# A minibinder against a Campylobacter DUF1566 protein

A tyrosine flanked by a serine and a glycine sat on a short strand in the middle of the site, with aspartate-bearing loops on either side. It belonged to our target, a putative DUF1566 domain protein from Campylobacter.

Target sequence: MNKYLIAIALLFVSANSEALKAVCHRDDDKRVVICEEDKLGRLMWQDNTTYKYEWNDSRRYCEKLGLAGYSDWRLPTRFELLSITDDDRYNPAINEAFKNVESGKYWTSEKSVISRNCIWNVNFIDGSYGDFERSSDRHFIRCVRNY

The starting minibinder, 94 residues long: MKLEELPEEERKRVERRRENRRGDLELMLLGLDPSVSFASDPDGGSILLSWPSEEKEKIEKAKELLRERGFDFKAEKKEIDGLPVVTLLVWKKE

Backbone model:
């Protein structure tokens, strides 16, 4: 039996409950934010405006985004979005380097396993998250790329 | 805004909700991967965690971990989009 030491992992995660928080700096000229977190590495985030689309249009928007001269933008994973939340803030609960923020739900690239038409999101009112937002609803976009 | 700038009652509600969420983040990081939504109890911060019913080992391990961390839960079997699921309604004990 391949048994992971879940109890040890839980103690490790509990001792590092604030892990997965990025350190960020904004490039005002390019209107992007550059963040680094140990497990996620270095990421570049869109911060030039806010848009709200249904999920498929949001994916296509990131795929076509040319911000700062790059063409490899994408929707973030839930862990990537969670890394830019800020538990010392509320409404919005986002890293202070970001200037163009709506206090609402932002799409991830990750589909729900439970519901075929629902997608994971992060709500920057308070940093909450879930996977029961229908792909046909309109939510905010923040594209990301590996940097 | 900084959290400390909220009126005390509002700040305590936000902090309670975030404390309840720390449990489900740990489950996700351990690969138990529940689906997550919030109950219609916004002031209490209760969370709904769901898995396909066939994920029996994940569900039982999740229950064990929640009890160890001081959470209560109530389990319910239901169907979401034709898929049998187990949903745990979870809240922090006292």
């Amino acid at each position: 039996m391949n048994k992971y030491l879940i109890a040890i992992a839980l103690l490790f995660v509990s001792a590092n409950s604030e892990a997965l928080k990025a350190v960020c700096h904004r490039d005002d000229d390019k209107r992007v934010v550059i963040c680094e977190e140990d497990k996620l590495g270095r990421l570049m985030w869109q911060d030039n405006t806010t848009y709200k689309y249904e999920w498929n249009d949001s994916r296509r928007y990131c795929e076509k985004l040319g911000l700062a001269g790059y063409s490899d933008w994408r929707l973030p994973t839930r862990f990537e979005l969670l890394s830019i939340t800020d538990d010392d803030r509320y409404n919005p609960a986002i890293n202070e380097a970001f200037k163009n923020v709506e206090s609402g739900k932002y799409w991830t690239s990750e589909k729900s396993v439970i519901s075929r038409n629902c997608i994971w999101n992060v709500n920057f009112i308070d940093g909450s998250y879930g996977d029961f937002e229908r792909s046909s609803d309109r939510h905010f976009i923040r594209c990301v790329r590996n940097y | 805004m900084k959290l400390e700038e909220l009126p005390e009652e509002e700040r305590k509600r936000v902090e309670r909700r975030r404390e309840n969420r720390r449990g489900d983040l740990e489950l996700m990081l351990l690969g138990l991967d529940p689906s997550v939504s919030f109950a219609s109890d916004p002031d209490g911060g209760s969370i709904l965690l769901s898995w396909p019913s066939e994920e029996k080992e994940k569900i039982e391990k999740a229950k064990e971990l929640l009890r160890e961390r001081g959470f209560d839960f109530k389990a319910e079997k239901k169907e979401i989009d034709g898929l049998p699921v187990v949903t745990l309604l979870v809240w922090k004990k006292e």

Every structure and outcome here came from prediction, with nothing measured.

The binder's first helix lay against that tyrosine, target Tyr129. Its first strand met target Asp131, and its N-terminus reached target Tyr90. Each trial made replacements in the best binder so far, the parent, and was judged against it.

## The first strand and the loop beyond it

Trial 1, V36W/F38W, ranked lower than the parent. Binder Val36 had rested against target Trp120 and Tyr129 while pairing its backbone with Asp131, and binder Phe38 had touched target Ser128. With two tryptophans, the binder could not be placed reliably. Crowding was plausible, though neither replacement could be singled out.

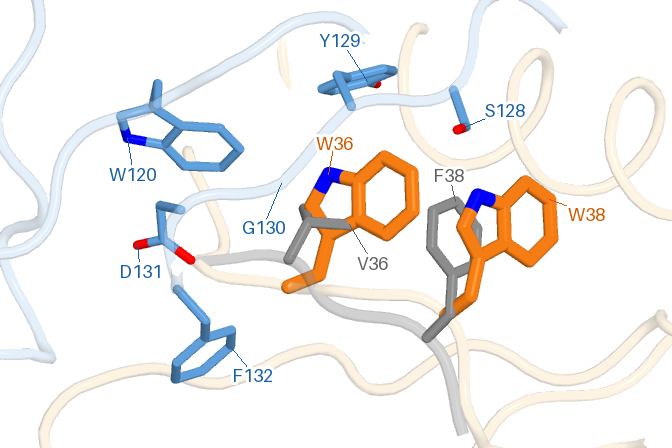
V36W/F38W near target Trp120, Ser128, Tyr129 and Asp131, with old side chains gray, new ones orange and target residues blue. Dashes in these pictures mark polar contacts in a single prediction; the text follows the consensus of the predictions, so the two can differ.

In trial 2, F38V sent computed binding far down. The small, branched valine left no dependable pose, which suggested that the binder's loop needed the ring's reach toward target Ser128.

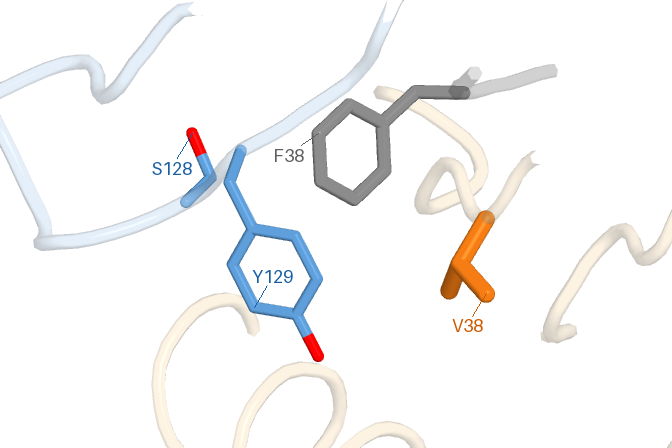
F38V laid onto the parent's pose, beside target Ser128 and Tyr129.

## The helix, the N-terminus and the strand edge

Trial 3, R21Y, ranked about level, and the parent stayed. In the binder's helix, Arg21 had hydrogen-bonded to the backbone of target Asp126 and Gly127. Tyrosine instead lay against Ser128 and Tyr129, with a backbone hydrogen bond to the latter, apparently an even trade.

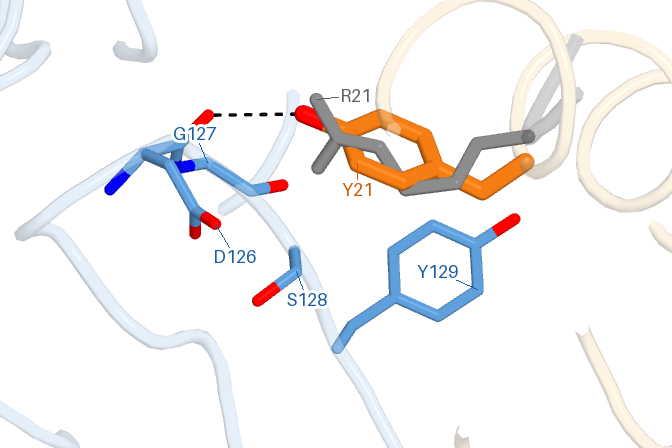
R21Y beside target Asp126 through Tyr129.

Trial 4, M1L, ranked far worse. Binder Met1 had shared a backbone hydrogen bond with target Tyr90, and the variant had no trustworthy placement. Leucine offers the same backbone, so the contacts did not explain this result.

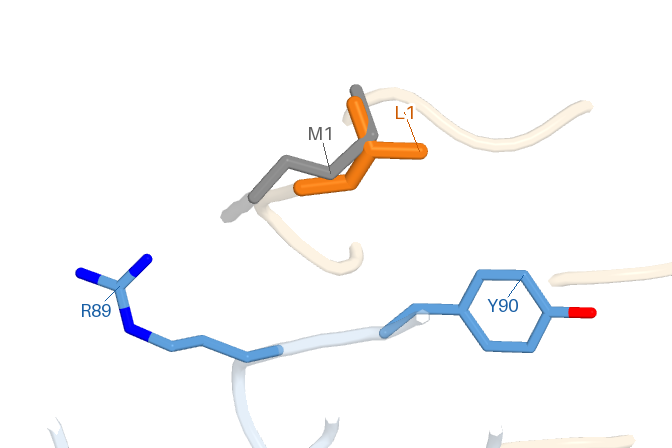
M1L beside target Arg89 and Tyr90.

With S35Y, trial 5 underperformed heavily in silico. Ser35, on the binder's first strand, had fitted against target Ile114 and Phe132 and hydrogen-bonded to Asp131. No convincing pose emerged with tyrosine, perhaps because its ring could not fit where a small hydroxyl had.

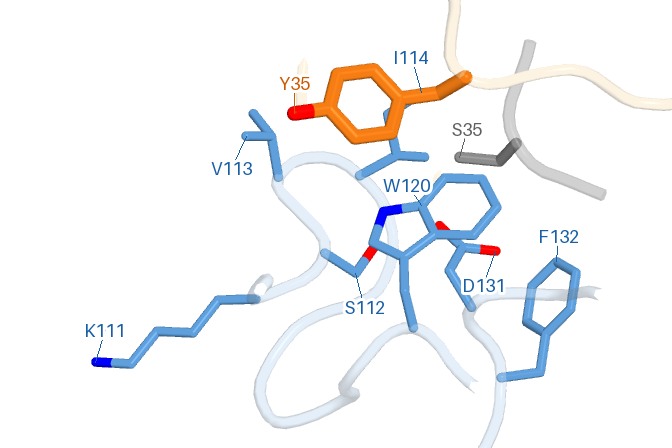
S35Y among target Ile114, Trp120, Asp131 and Phe132.

Trial 6 combined E10S/V36G, and computed binding went down. In the binder's helix, Glu10 had only grazed target Tyr90, and serine found no lasting contact. Binder Gly36 gave up valine's packing and its backbone bonds to target Asp131, and neighbouring Ser35 lost its own bond there. A flexible glycine may have loosened the strand, though it was not tested alone.

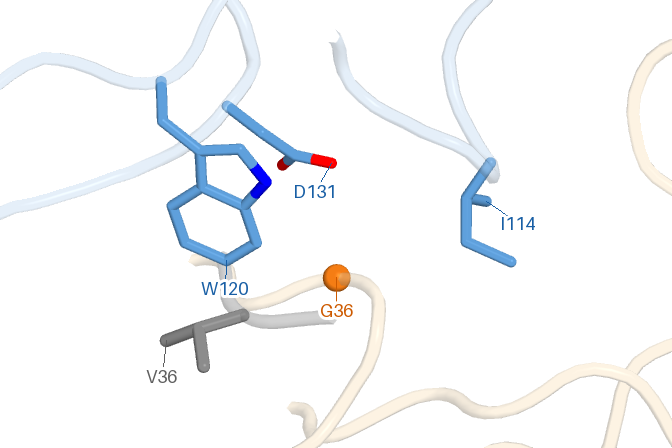
V36G near target Ile114, Trp120 and Asp131, with the parent laid onto the new pose.

## The aspartate loops and the central strand

Trial 7, R18Y, ranked higher and became the parent. Arg18, in the binder's helix, had formed a salt bridge with target Asp87 and hydrogen bonds to the backbone of Asp87, Arg89 and Asp126. Tyrosine kept the Arg89 bond and settled against both aspartates. Elsewhere, binder Arg17 gained packing on target Asp126 and binder Asp81 engaged target Arg116, while binder Arg21 lost its bond to target Gly127. A ring with a polar tip seemed to suit this spot better than a flexible, charged chain.

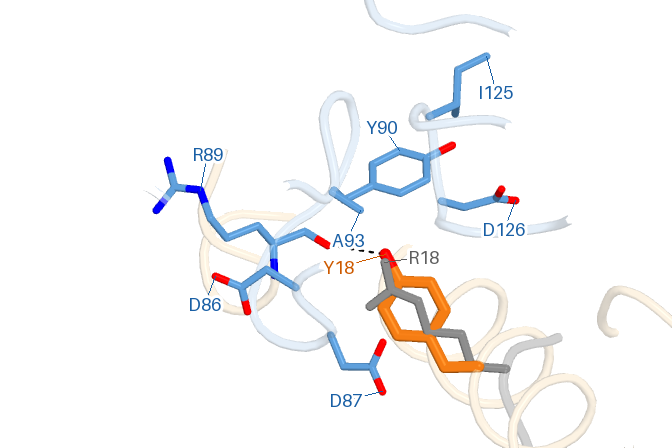
R18Y among target Asp87, Arg89 and Asp126.

Trial 8, S35D/S37A, ranked worse than this new parent. Both binder serines had touched target Phe132, and Ser35 had bonded to target Asp131. Now the aspartate lay against target Val113 and the alanine against Ile114, and the helix lost its backbone bonds to Tyr129. Repulsion from Asp131 was one possible cause, but the replacements were not separated.

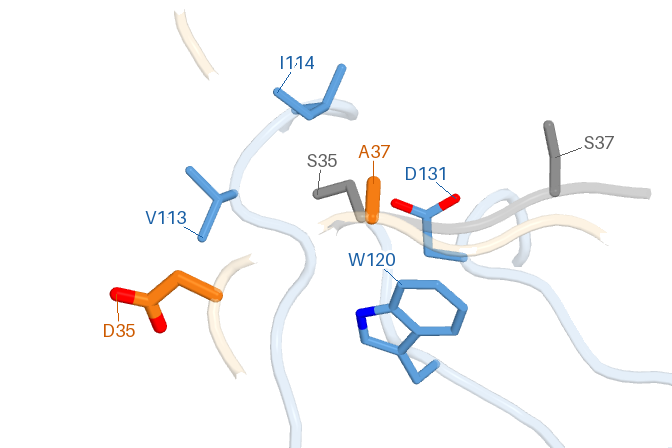
S35D/S37A near target Val113, Ile114 and Asp131, with the parent laid onto the new pose.

For R21Q/M28Y, in trial 9, computed binding dropped sharply. In this parent, binder Arg21 had stretched from a salt bridge with target Asp87 to a backbone bond with Tyr129, whereas glutamine merely brushed Asp126 through Ser128. Farther along the helix, Met28 had touched target Arg78, Phe79 and Tyr129, and tyrosine kept only Phe79. Either loss could have weakened the helix's hold.

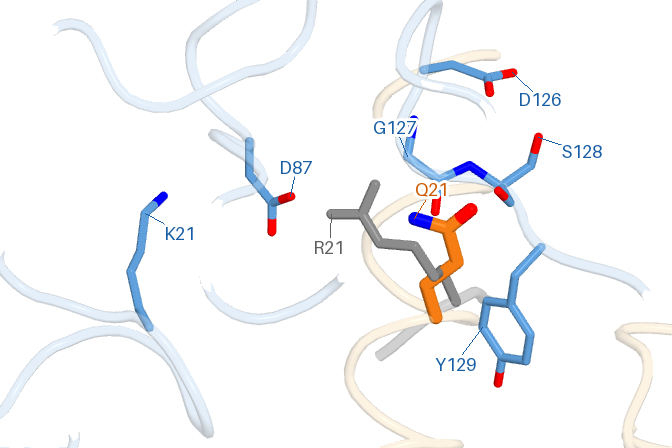
R21Q with target Asp87 and Asp126 through Tyr129.

Trial 10, L6A/V36F, ranked far lower. In the binder's N-terminal loop, alanine still met target Tyr90, as leucine had. Binder Phe36, however, only skimmed target Trp120, Asp131 and Phe132, without valine's backbone bonds. Tryptophan, glycine and phenylalanine together hinted that valine's compact, strand-favoring shape mattered, although each came with a second replacement.

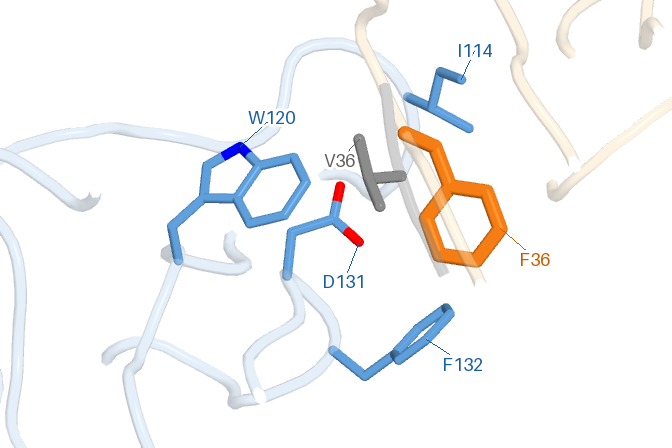
V36F near target Trp120, Asp131 and Phe132, with the parent laid onto the new pose.

## The helix's arginines

Trial 11, E10R/R21V, underperformed in silico. Binder Arg10 lost glutamate's faint touch on target Tyr90. Binder Val21 still covered target Gly127 through Tyr129, but without arginine's salt bridge or hydrogen bonds. Packing alone may have been insufficient there, though the charge reversal at position 10 could also have contributed.

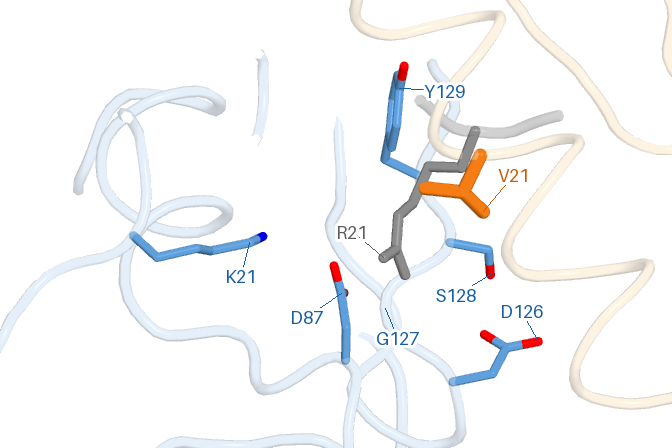
R21V with target Asp87 and Asp126 through Tyr129.

R22L, in trial 12, brought computed binding down. Binder Arg22 had formed a salt bridge with target Asp87, and leucine found no stable partner. The binder shifted, and its Arg21 came away from target Gly127 and Tyr129. The charge pair probably helped hold the helix in register.

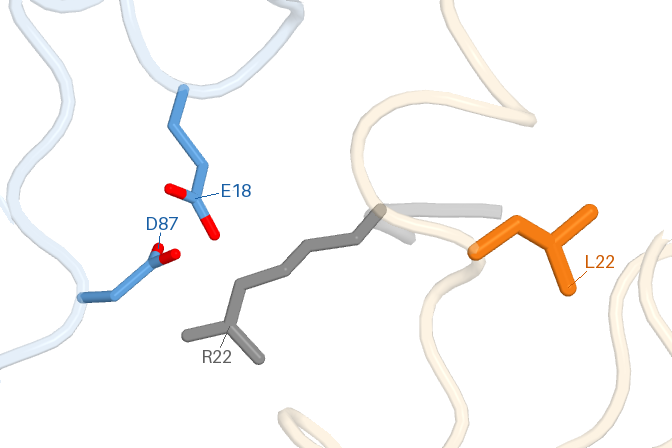
R22L with target Glu18 and Asp87.

## Around target Tyr129 and Phe79

Trial 13, F38I/S50L, ranked far worse. Binder Phe38 had covered target Ser128 and Tyr129, while isoleucine reached only Tyr129. On the binder's second strand, position 50 stayed at the fringe of target Ile114. Hydrogen bonds to target Tyr129 and Asp131 were lost elsewhere. Together with F38V, this suggested that a branched aliphatic chain was a poor substitute for the ring.

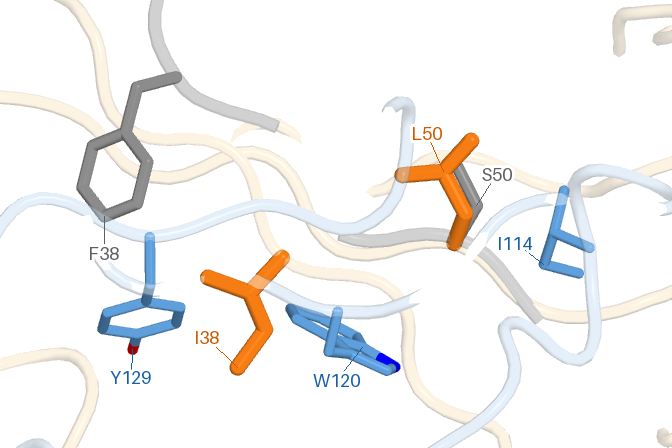
F38I/S50L near target Ile114, Trp120 and Tyr129, with the parent laid onto the new pose.

In trial 14, M28I/D33A ranked lower. Binder Ile28 kept target Phe79 but lost Arg78 and Tyr129, and alanine removed the salt bridge between the binder's loop residue Asp33 and target Arg78. Like tyrosine earlier, isoleucine seemed unable to match methionine's flexible span, though the lost charge pair may have mattered too.

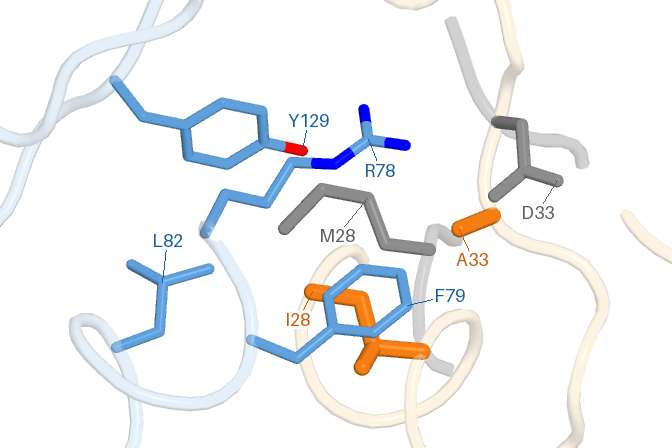
M28I/D33A with target Arg78, Phe79 and Tyr129.

## The N-terminal loop and the helix face

Trial 15, K2R/D24A, outperformed the parent by a wide margin in silico and was carried forward. Binder Lys2 had scarcely reached target Asp88 and Arg89, and arginine sat near the like-charged Arg89, with no obvious benefit. In the helix, Ala24 gave up aspartate's hydrogen bond to target Tyr129 but stayed packed against it. Alanine favors helices and avoids the cost of burying a charge, which might explain a gain that the contacts alone did not.

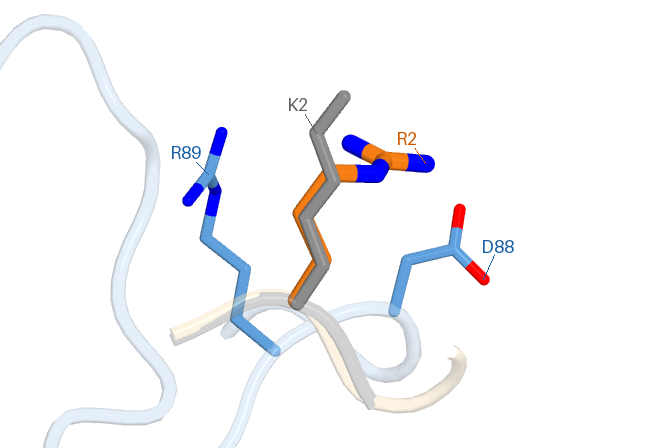
K2R beside target Asp88 and Arg89.

Trial 16, R21Y/D33N, left computed binding about where it was, and was not kept. Binder Tyr21 lost arginine's polar links to target Asp87 and Asp126, but also removed a positive charge near target Lys21. It retained the packing on Ser128 and Tyr129 and the backbone bond to Tyr129. Binder Asp33 only grazed target Arg78 in this parent, as did asparagine.

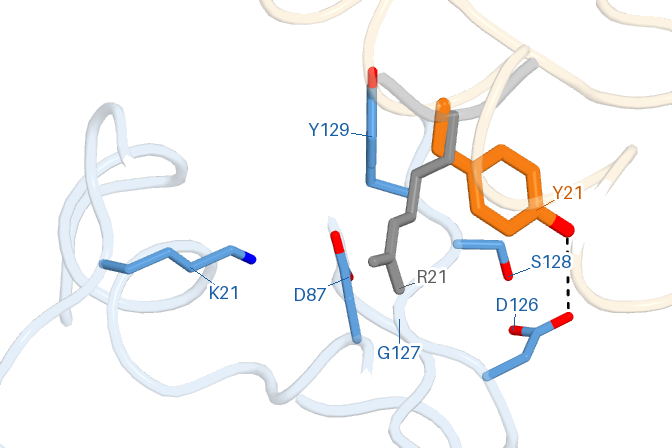
R21Y with target Lys21, Asp87 and Asp126 through Tyr129.

Trial 17, M1Y/R2K, ranked about the same, so the parent stood. Binder Tyr1 preserved the backbone bond to target Tyr90 and added packing on Asn91, while binder Lys2 returned to its faint contacts. Giving up Arg2 at no apparent cost pointed toward D24A as the source of the earlier gain, unless Tyr1 had compensated.

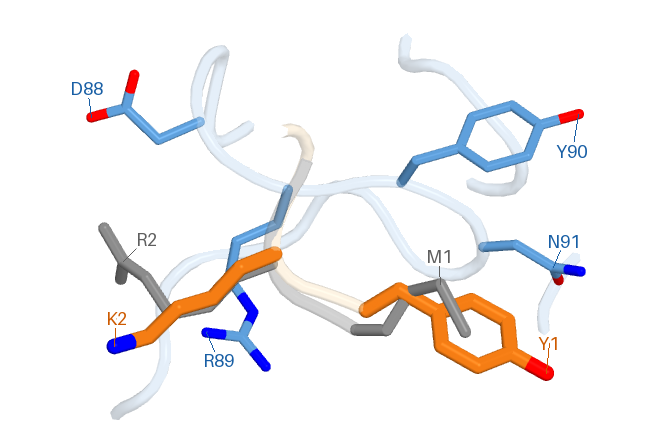
M1Y/R2K beside target Asp88 through Asn91.

## The whole interface

The best design came from trial 15 and carried K2R/R18Y/D24A. It ranked far higher than the start, with a confidently predicted interface.

Final sequence: MRLEELPEEERKRVERRYENRRGALELMLLGLDPSVSFASDPDGGSILLSWPSEEKEKIEKAKELLRERGFDFKAEKKEIDGLPVVTLLVWKKE

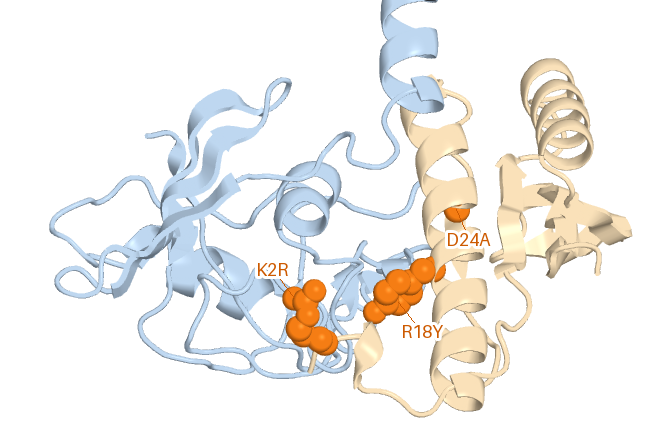
The final complex, with the target pale blue, the binder pale orange and the side chains of K2R/R18Y/D24A as orange spheres.

So what did this target want? Along the binder's helix, the predictions favored tyrosine at 18, against target Asp87 and Asp126, and probably a small, uncharged alanine at 24, against target Tyr129. They favored arginine at 22 to pair with target Asp87, and either arginine or tyrosine at 21, both of which kept the backbone bond to target Tyr129. Flexible methionine appeared to suit position 28.

Along the binder's first strand and the loop beyond, they favored a small hydrogen-bonding serine at 35, valine at 36 with its backbone paired to target Asp131, and phenylalanine at 38. The evidence at 24, 28 and 36 came only from paired replacements.

The predictions argued against leucine at binder positions 1 or 22, tyrosine at 35 and valine at 38. Less directly, they disfavored glutamine or valine at 21, a negative charge at 35, and glycine or a large ring at 36. Many lower-ranked designs shared one feature to avoid: the loss of hydrogen bonds to target Tyr129 or Asp131.